Substitutions in an antibody Fv designed against the ATP synthase epsilon chain

The target was the ATP synthase epsilon chain from a Deltaproteobacteria bacterium: MKIEIVTPYQNIASDEAEEIYAVGPKGEFGVLPGHAHYVTPLAIGRLYYKKGGKRHAFVVEGGFLEVFEEKALVMADHVERAEELDAAKSRQELDKLEKQLGQGNLEAEQYEQLQRHRLKEQARLQAASEL

The starting Fv, numbered sequentially along each chain, was: VH: DVQLQESGPSLVKPSQTLSLTCSVTGDSITLYSWSWIRKFPGNRLEYMGYVKSSGSTNYNPSLKSRISITRDTSKNQYYLDLNSVTTEDTATYYCANSSGVYWGQGTLVTVSA VL: DIVLTQSPATLSVTPGNSVSLSCRASQSVISLVHWYQQKSHESPRLLIKYASMLQSGIPSRFRGRGRGTRFRLSINSVETEDFGMYFCQQAYSLPPTFGGGTKLEIK

Co-folded model of the target and the binder:
């Protein structure tokens, strides 16, 4: 199965994949072999694929997965490669975010912004663990 | 939510370095990739390059010897330096997030003796 | 570099009529073409991403289609606020490149 991972500004990866996993609205899912064209939104999260016993991981935000004729196309606003992540920095940032969110008294917009940031840092840690 | 604003000189002399700042509010610059784009007289747009969320950069090869894009995460700002400018570098300079959803208002930089 | 050729260079149209703008790539970019609008004294505004995906907040009278080397932007029932420049952009191959633009103006 072919996988392509793209953003509006870069083609991130073009590869062969045995298995593909991503986070959807209801949690993590695997790409099913099939002949039907389908498109599903992706949640902020880790996306990874397996090739030759290795995992290739990414953080995806603002994305969709399209599957058609043994091809998977990931179209996202933002994608980060696991190899470019700094797990120690993400752990530090996540600790700060958890503290800020736990203090309360935030405006709704500020809360949502911190929550999106927290979800992204969690995904960064998960993706970095695939290395 | 996210706002970008360019700042810097509007006039630069030939052979000098053009230096611009993009100030970002509404989100942390460590979460996304950030671009510089310029528009020449005659409506030609050129993608100059971007800095990734990791801090590494990707430049248009036509500018690679002259361009530097850097950032200061504590100020939530990123920067353009374009060395050895000529009158052909006269353009409106934009900062934008790399997905192209949020743009600054643009700043006209004229290169003239 | 991938060259994007936009045609026509200028379109004159009476409000209420529909138009179609062309973008042709010098080689296949699969579906990685984006469309921007730029009005006088404004920044570019993303309309369509990935050839056919309407950006949030953009009116449904804008439609994109195409794959490979040929792409089109359609505007059904042009409104007065639609006049300005339209650019296509590819990001399939480095560097990202823009077309030369189509000026949409009142007839």
């Amino acid at each position: 199965m072919k996988i392509e991972i793209v953003t509006p500004y870069q083609n991130i990866a073009s590869d062969e994949a045995e298995e593909i996993y991503a986070v959807g609205p209801k949690g993590e899912f695997g790409v099913l072999p099939g002949h039907a064209h389908y498109v599903t939104p992706l949640a902020i999260g880790r996306l990874y694929y397996k090739k030759g016993g290795k995992r290739h991981a990414f953080v995806v935000e603002g994305g969709f997965l399209e599957v058609f004729e043994e091809k998977a196309l990931v179209m996202a606003d933002h994608v980060e490669r696991a190899e470019e992540l700094d797990a120690a920095k993400s752990r530090q940032e996540l600790d700060k975010l958890e503290k800020q969110l736990g203090q309360g008294n935030l405006e709704a917009e500020q809360y949502e912004q911190l929550q999106r940031h927290r979800l992204k840092e969690q995904a960064r840690l998960q993706a970095a663990s695939e290395l | 939510d996210v706002q970008l604003q360019e700042s810097g000189p509007s006039l630069v002399k030939p052979s000098q370095t053009l230096s611009l700042t993009c100030s970002v509010t509404g989100d942390s610059i460590t979460l996304y990739s950030w671009s510089w784009i310029r528009k020449f007289p005659g409506n030609r747009l050129e993608y100059m390059g971007y800095v990734k969320s990791s801090g590494s950069t990707n430049y248009n090869p036509s500018l690679k010897s002259r361009i530097s894009i850097t950032r200061d995460t504590s100020k939530n700002q990123y920067y353009l330096d374009l060395n050895s400018v000529t009158t052909e570098d006269t353009a409106t300079y934009y900062c934008a997030n790399s997905s192209g959803v949020y743009w600054g208002q643009g700043t006209l930089v004229t290169v003239s003796a | 570099d991938i060259v994007l050729t936009q045609s026509p260079a200028t379109l004159s149209v009476t409000p209420g009529n529909s138009v179609s703008l062309s973008c042709r790539a010098s080689q296949s970019v699969i579906s990685l073409v984006h469309w921007y609008q730029q009005k006088s004294h404004e920044s570019p505004r993303l309309l369509i991403k990935y050839a056919s995906m309407l950006q949030s907040g953009i009116p449904s009278r804008f439609r994109g289609r195409g794959r490979g080397t040929r792409f089109r932007l359609s505007i059904n029932s042009v409104e007065t606020e639609d006049f300005g420049m339209y650019f296509c952009q590819q990001a399939y191959s480095l560097p990202p490149t823009f077309g030369g633009g189509t000026k949409l103006e009142i007839k």

All structures and binding effects described here came from prediction, not from laboratory measurement.

The first candidate changed heavy-chain serine 56 to asparagine, heavy-chain serine 98 to threonine and light-chain proline 96 to valine, and was predicted to bind worse. Asn56 only grazed target Glu84, as serine had, Thr98 kept the packing against target Tyr9, and Val96 drew closer to that ring. These contacts did not explain the decline.

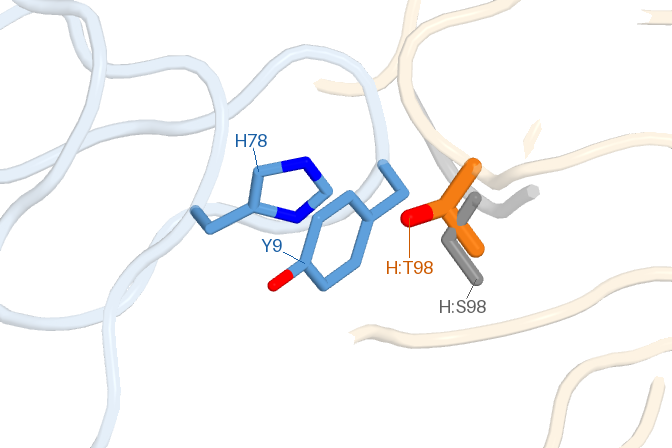
Heavy-chain serine 98 to threonine near Tyr9 and His78, with the old side chain gray, the new one orange and target residues blue. In every panel, a dashed line is a polar contact in that particular model; a bond that most other predictions lack is treated as absent in the text.

Heavy-chain serine 53 to aspartate, in CDR-H2, ranked lower. The serine had hydrogen-bonded to target Glu80. Aspartate gained a hydrogen bond to target His78 and a salt bridge with Arg124, but set its negative charge beside Glu80, and that repulsion probably outweighed the gains.

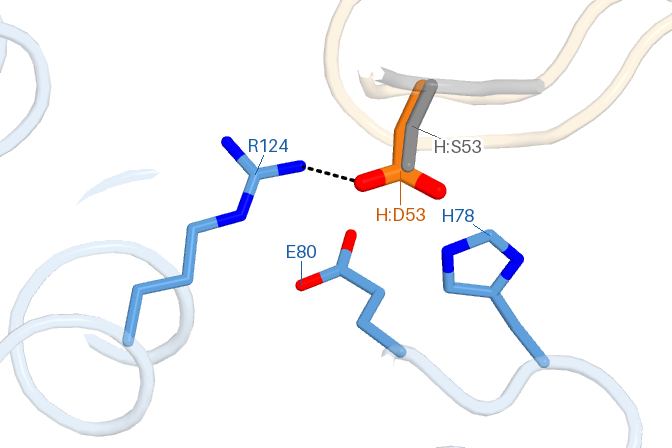
Heavy-chain serine 53 to aspartate, with target His78, Glu80 and Arg124.

Changing heavy-chain tyrosine 50 to glycine was expected to reduce affinity sharply. This CDR-H2 tyrosine had packed against target Tyr9 and hydrogen-bonded to Gln10, and glycine did neither. Light-chain Gln89 and Pro96 closed in on Tyr9, apparently without making up the loss.

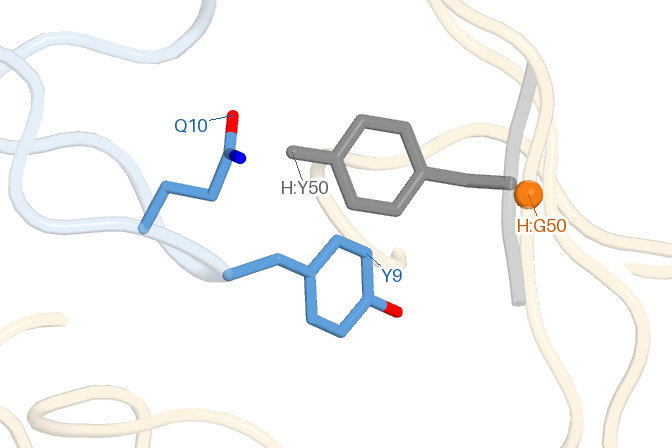
Heavy-chain tyrosine 50 to glycine, with target Tyr9 and Gln10.

A candidate combining heavy-chain threonine 30 to serine, heavy-chain tyrosine 32 to glycine and light-chain alanine 91 to serine was disfavored by the calculation. Position 30 kept its backbone hydrogen bond to target Arg124, and Ser91 added a bond to the Thr7 backbone. However, Gly32 gave up the tyrosine's hydrogen bond to target Glu61 and its packing on Glu61 and His78, while light-chain His34 lost its bond to the Pro8 backbone. Either loss could have contributed.

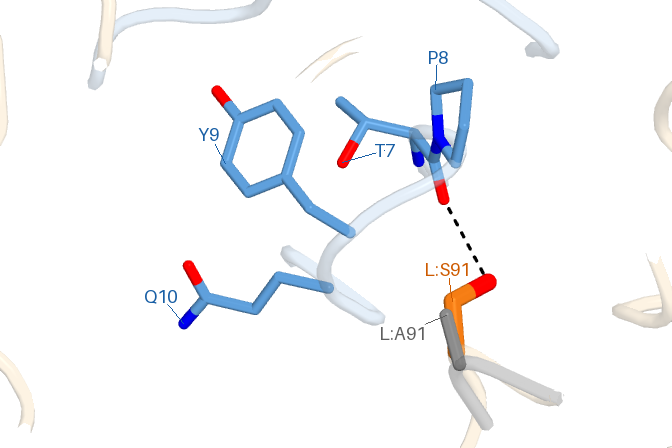
Light-chain alanine 91 to serine, with target Thr7, Pro8, Tyr9 and Gln10.

Light-chain serine 31 to lysine was predicted to bind better and became the parent. The short CDR-L1 serine had hardly reached target Leu73, whereas lysine extended to a salt bridge with Glu66. Pairing with this acidic strand residue was the likely benefit.

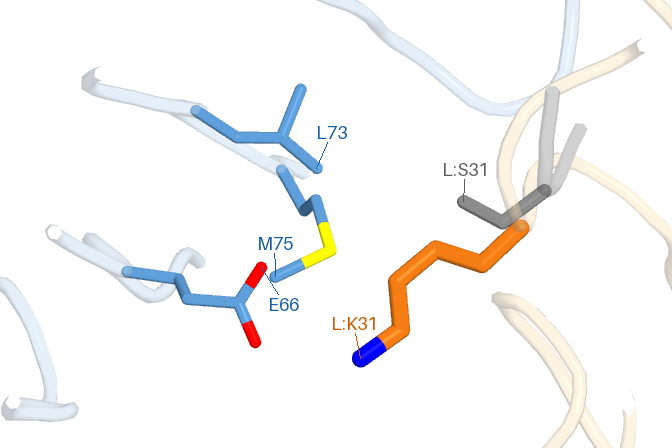
Light-chain serine 31 to lysine, with target Glu66, Leu73 and Met75.

Heavy-chain tyrosine 32 to phenylalanine, made with light-chain isoleucine 30 to valine and proline 96 to aspartate, ranked far lower. No reliable binding mode emerged, so new contacts could not be read. Phenylalanine lacks the hydroxyl that had bonded to target Glu61, and aspartate might have been buried unpaired near Tyr9, but neither was tested alone. Ile30 had only brushed target Glu4.

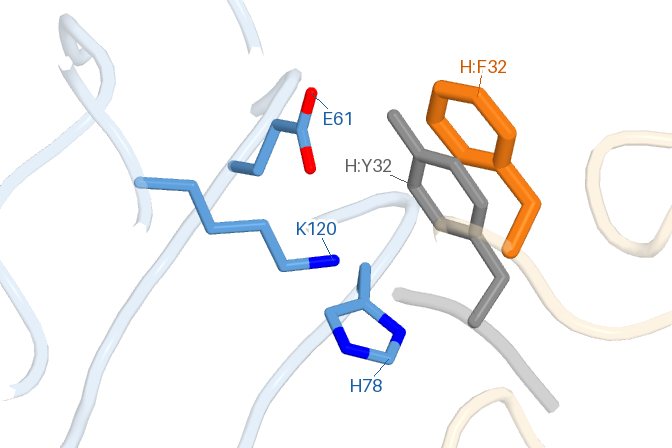
Heavy-chain tyrosine 32 to phenylalanine, with target Glu61, His78 and Lys120.

Heavy-chain tyrosine 50 to glutamine left predicted affinity about the same, and the parent was kept. Glutamine preserved the hydrogen bond to target Gln10 but not the ring's packing. Target Tyr9 traded heavy-chain Ser33 and Ser98 for Ser35, Ile37 and Tyr47. Set beside the glycine result, this suggested that reaching Gln10 mattered more than being aromatic.

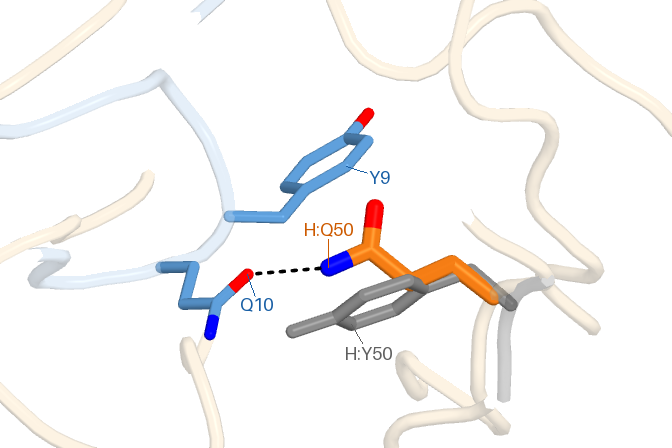
Heavy-chain tyrosine 50 to glutamine, with target Tyr9 and Gln10.

Changing light-chain leucine 32, tyrosine 50 and tyrosine 92 all to arginine was strongly disfavored, and the complex could not be modelled with confidence. Leu32 had rested on target Val6, while Tyr92 had lain loosely by Glu4 and Asn11. Tyr50 had covered target Val6, Thr7, Pro8 and Met75 and bonded to the Val6 and Ala76 backbone. Clustered positive charges probably suited this largely nonpolar patch poorly.

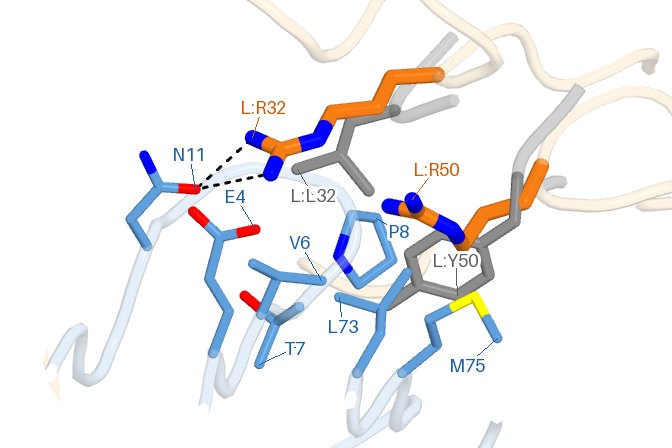
Light-chain tyrosine 50 and leucine 32 to arginine, with target residues including Val6, Thr7, Pro8 and Met75.

Heavy-chain glycine 26 to phenylalanine, leucine 31 to methionine and tyrosine 32 to tryptophan, all in CDR-H1, were together predicted to bind worse. Phe26 made a backbone hydrogen bond to target Gln113, and Met31 packed on His117 and Lys120 but lost leucine's backbone bond to His78. Trp32 still lay against target His78 yet no longer engaged Glu61, a plausible cost that could not be separated from the rest.

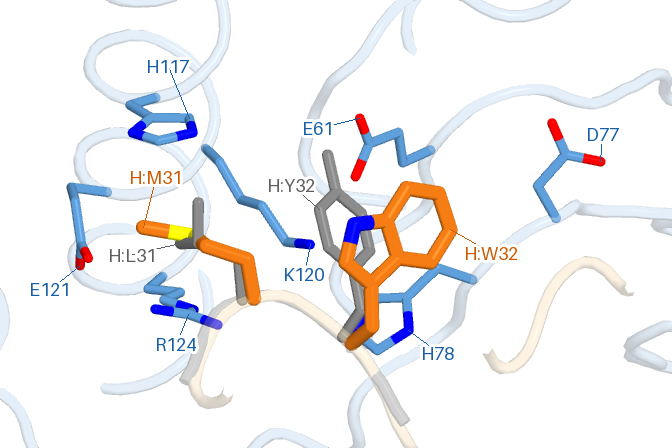
Heavy-chain leucine 31 to methionine and tyrosine 32 to tryptophan, with target residues including Glu61, His78, His117 and Lys120.

Light-chain alanine 91 to glycine, in CDR-L3, was expected to enhance affinity and was carried forward. Alanine had packed on target Tyr9, whereas glycine made a backbone-to-backbone hydrogen bond with Gln10. Light-chain Gln89 also bonded to the target's Pro8 backbone, and Pro96 settled against Tyr9. Removing the methyl group seemed to let the two loops approach more closely.

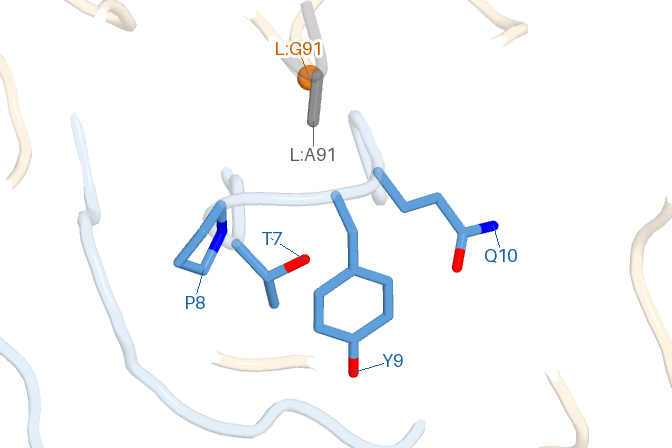
Light-chain alanine 91 to glycine, with target Thr7, Pro8, Tyr9 and Gln10.

The calculation disfavored heavy-chain serine 33 to proline. This CDR-H1 serine had both packed on target Tyr9 and hydrogen-bonded to it. Proline packed on Tyr9 and His78 but could not donate a hydrogen bond, which may have been the penalty.

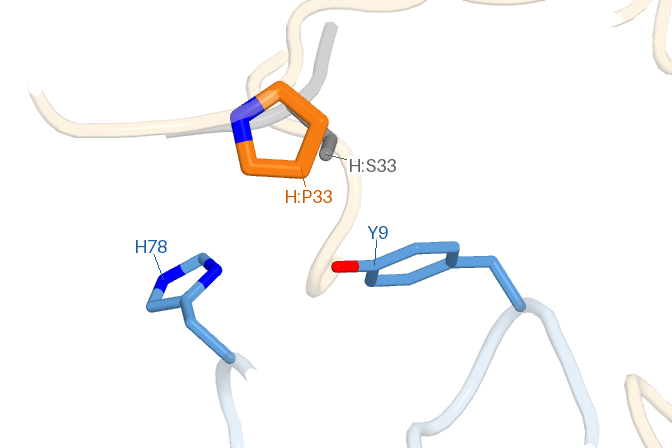
Heavy-chain serine 33 to proline, with target Tyr9 and His78.

Heavy-chain serine 33 to tyrosine ranked lower. The ring left target Tyr9 to pack on His78 and bond to the Val79 backbone, and heavy-chain Tyr50 and Ser98 lost their packing on Tyr9. Both results at this position pointed to a small polar residue that could bond to Tyr9.

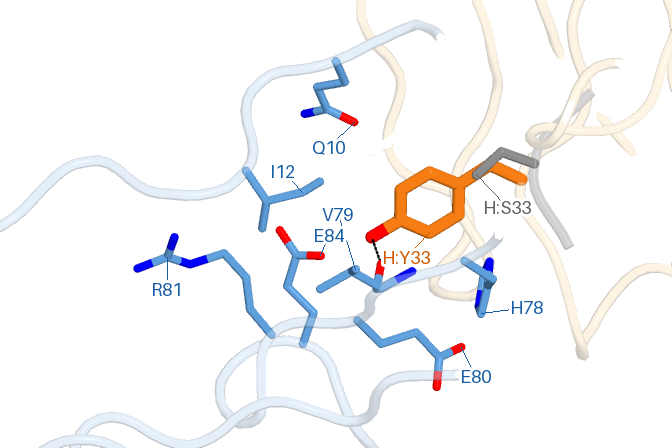
Heavy-chain serine 33 to tyrosine, with target residues including His78, Val79 and Glu80.

Heavy-chain serine 98 to alanine and serine 99 to tyrosine, with light-chain leucine 94 to glutamine, were favored by the calculation and formed the new parent. In CDR-H3, Ala98 maintained the packing on target Tyr9, while Tyr99 spread across Pro8, Tyr9 and Asp77, where serine had met only Asp77. Gln94 replaced a glancing contact with a hydrogen bond to the Tyr9 backbone. Fuller enclosure of this target loop probably helped, though no substitution could be credited individually.

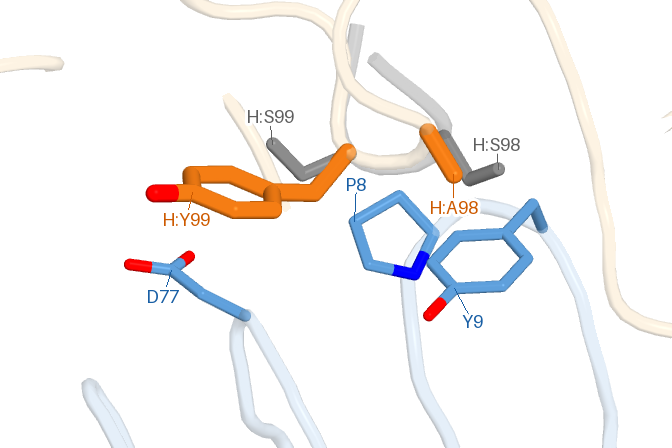
Heavy-chain serine 99 to tyrosine and serine 98 to alanine, with target Pro8, Tyr9 and Asp77.

Heavy-chain tyrosine 32 to arginine, with light-chain isoleucine 30 to asparagine and proline 96 to isoleucine, was expected to reduce affinity. Arg32 formed a salt bridge with target Glu61 but lost the ring's packing and approached the like-charged Lys120. Asn30 bonded to target Glu4, and Ile96 stayed on Tyr9. Meanwhile light-chain Gly91 lost its bond to Gln10 and Lys31 its packing on Leu73 and Met75, so the cost may have been shared.

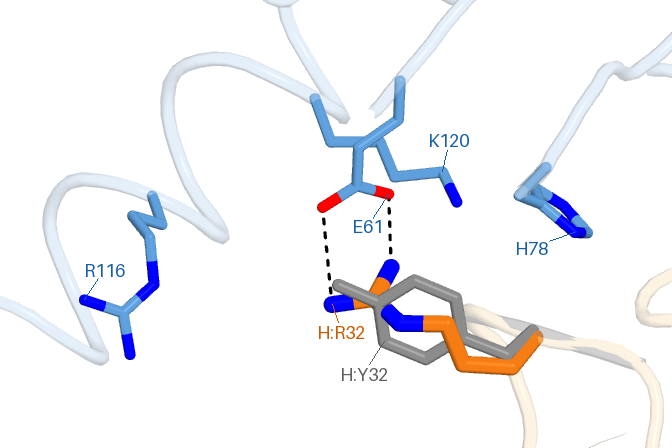
Heavy-chain tyrosine 32 to arginine, with target Glu61, His78, Arg116 and Lys120.

The best design carried heavy-chain Ala98 and Tyr99 with light-chain Lys31, Gly91 and Gln94. It ranked far higher than the start, with a confidently modelled interface: VH: DVQLQESGPSLVKPSQTLSLTCSVTGDSITLYSWSWIRKFPGNRLEYMGYVKSSGSTNYNPSLKSRISITRDTSKNQYYLDLNSVTTEDTATYYCANAYGVYWGQGTLVTVSA VL: DIVLTQSPATLSVTPGNSVSLSCRASQSVIKLVHWYQQKSHESPRLLIKYASMLQSGIPSRFRGRGRGTRFRLSINSVETEDFGMYFCQQGYSQPPTFGGGTKLEIK

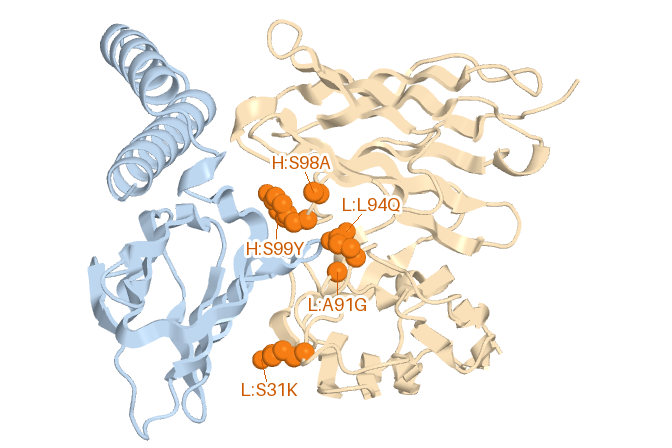
The final complex, with the target pale blue, the binder pale orange and side chains differing from the start as orange spheres.

Overall, the predictions favored a close fit around the target's Pro8, Tyr9 and Gln10. That meant glycine at light-chain 91, a small hydrogen-bonding serine at heavy-chain 33, and tyrosine or glutamine at heavy-chain 50 to reach Gln10. Heavy-chain Ala98 and Tyr99 and light-chain Gln94 were favored as a group. Light-chain Leu32 and Tyr50 covered the nonpolar patch around target Val6 and Met75, and lysine at light-chain 31 suited Glu66. Heavy-chain Tyr32 appeared worth keeping against Glu61 and His78, although it was only ever replaced alongside other substitutions.

The calculations argued against an acid beside target Glu80, clustered arginines over the nonpolar patch, removal of the side chain at heavy-chain 50, and proline or a bulky ring at heavy-chain 33. New salt bridges did not rescue candidates that also brought like charges together.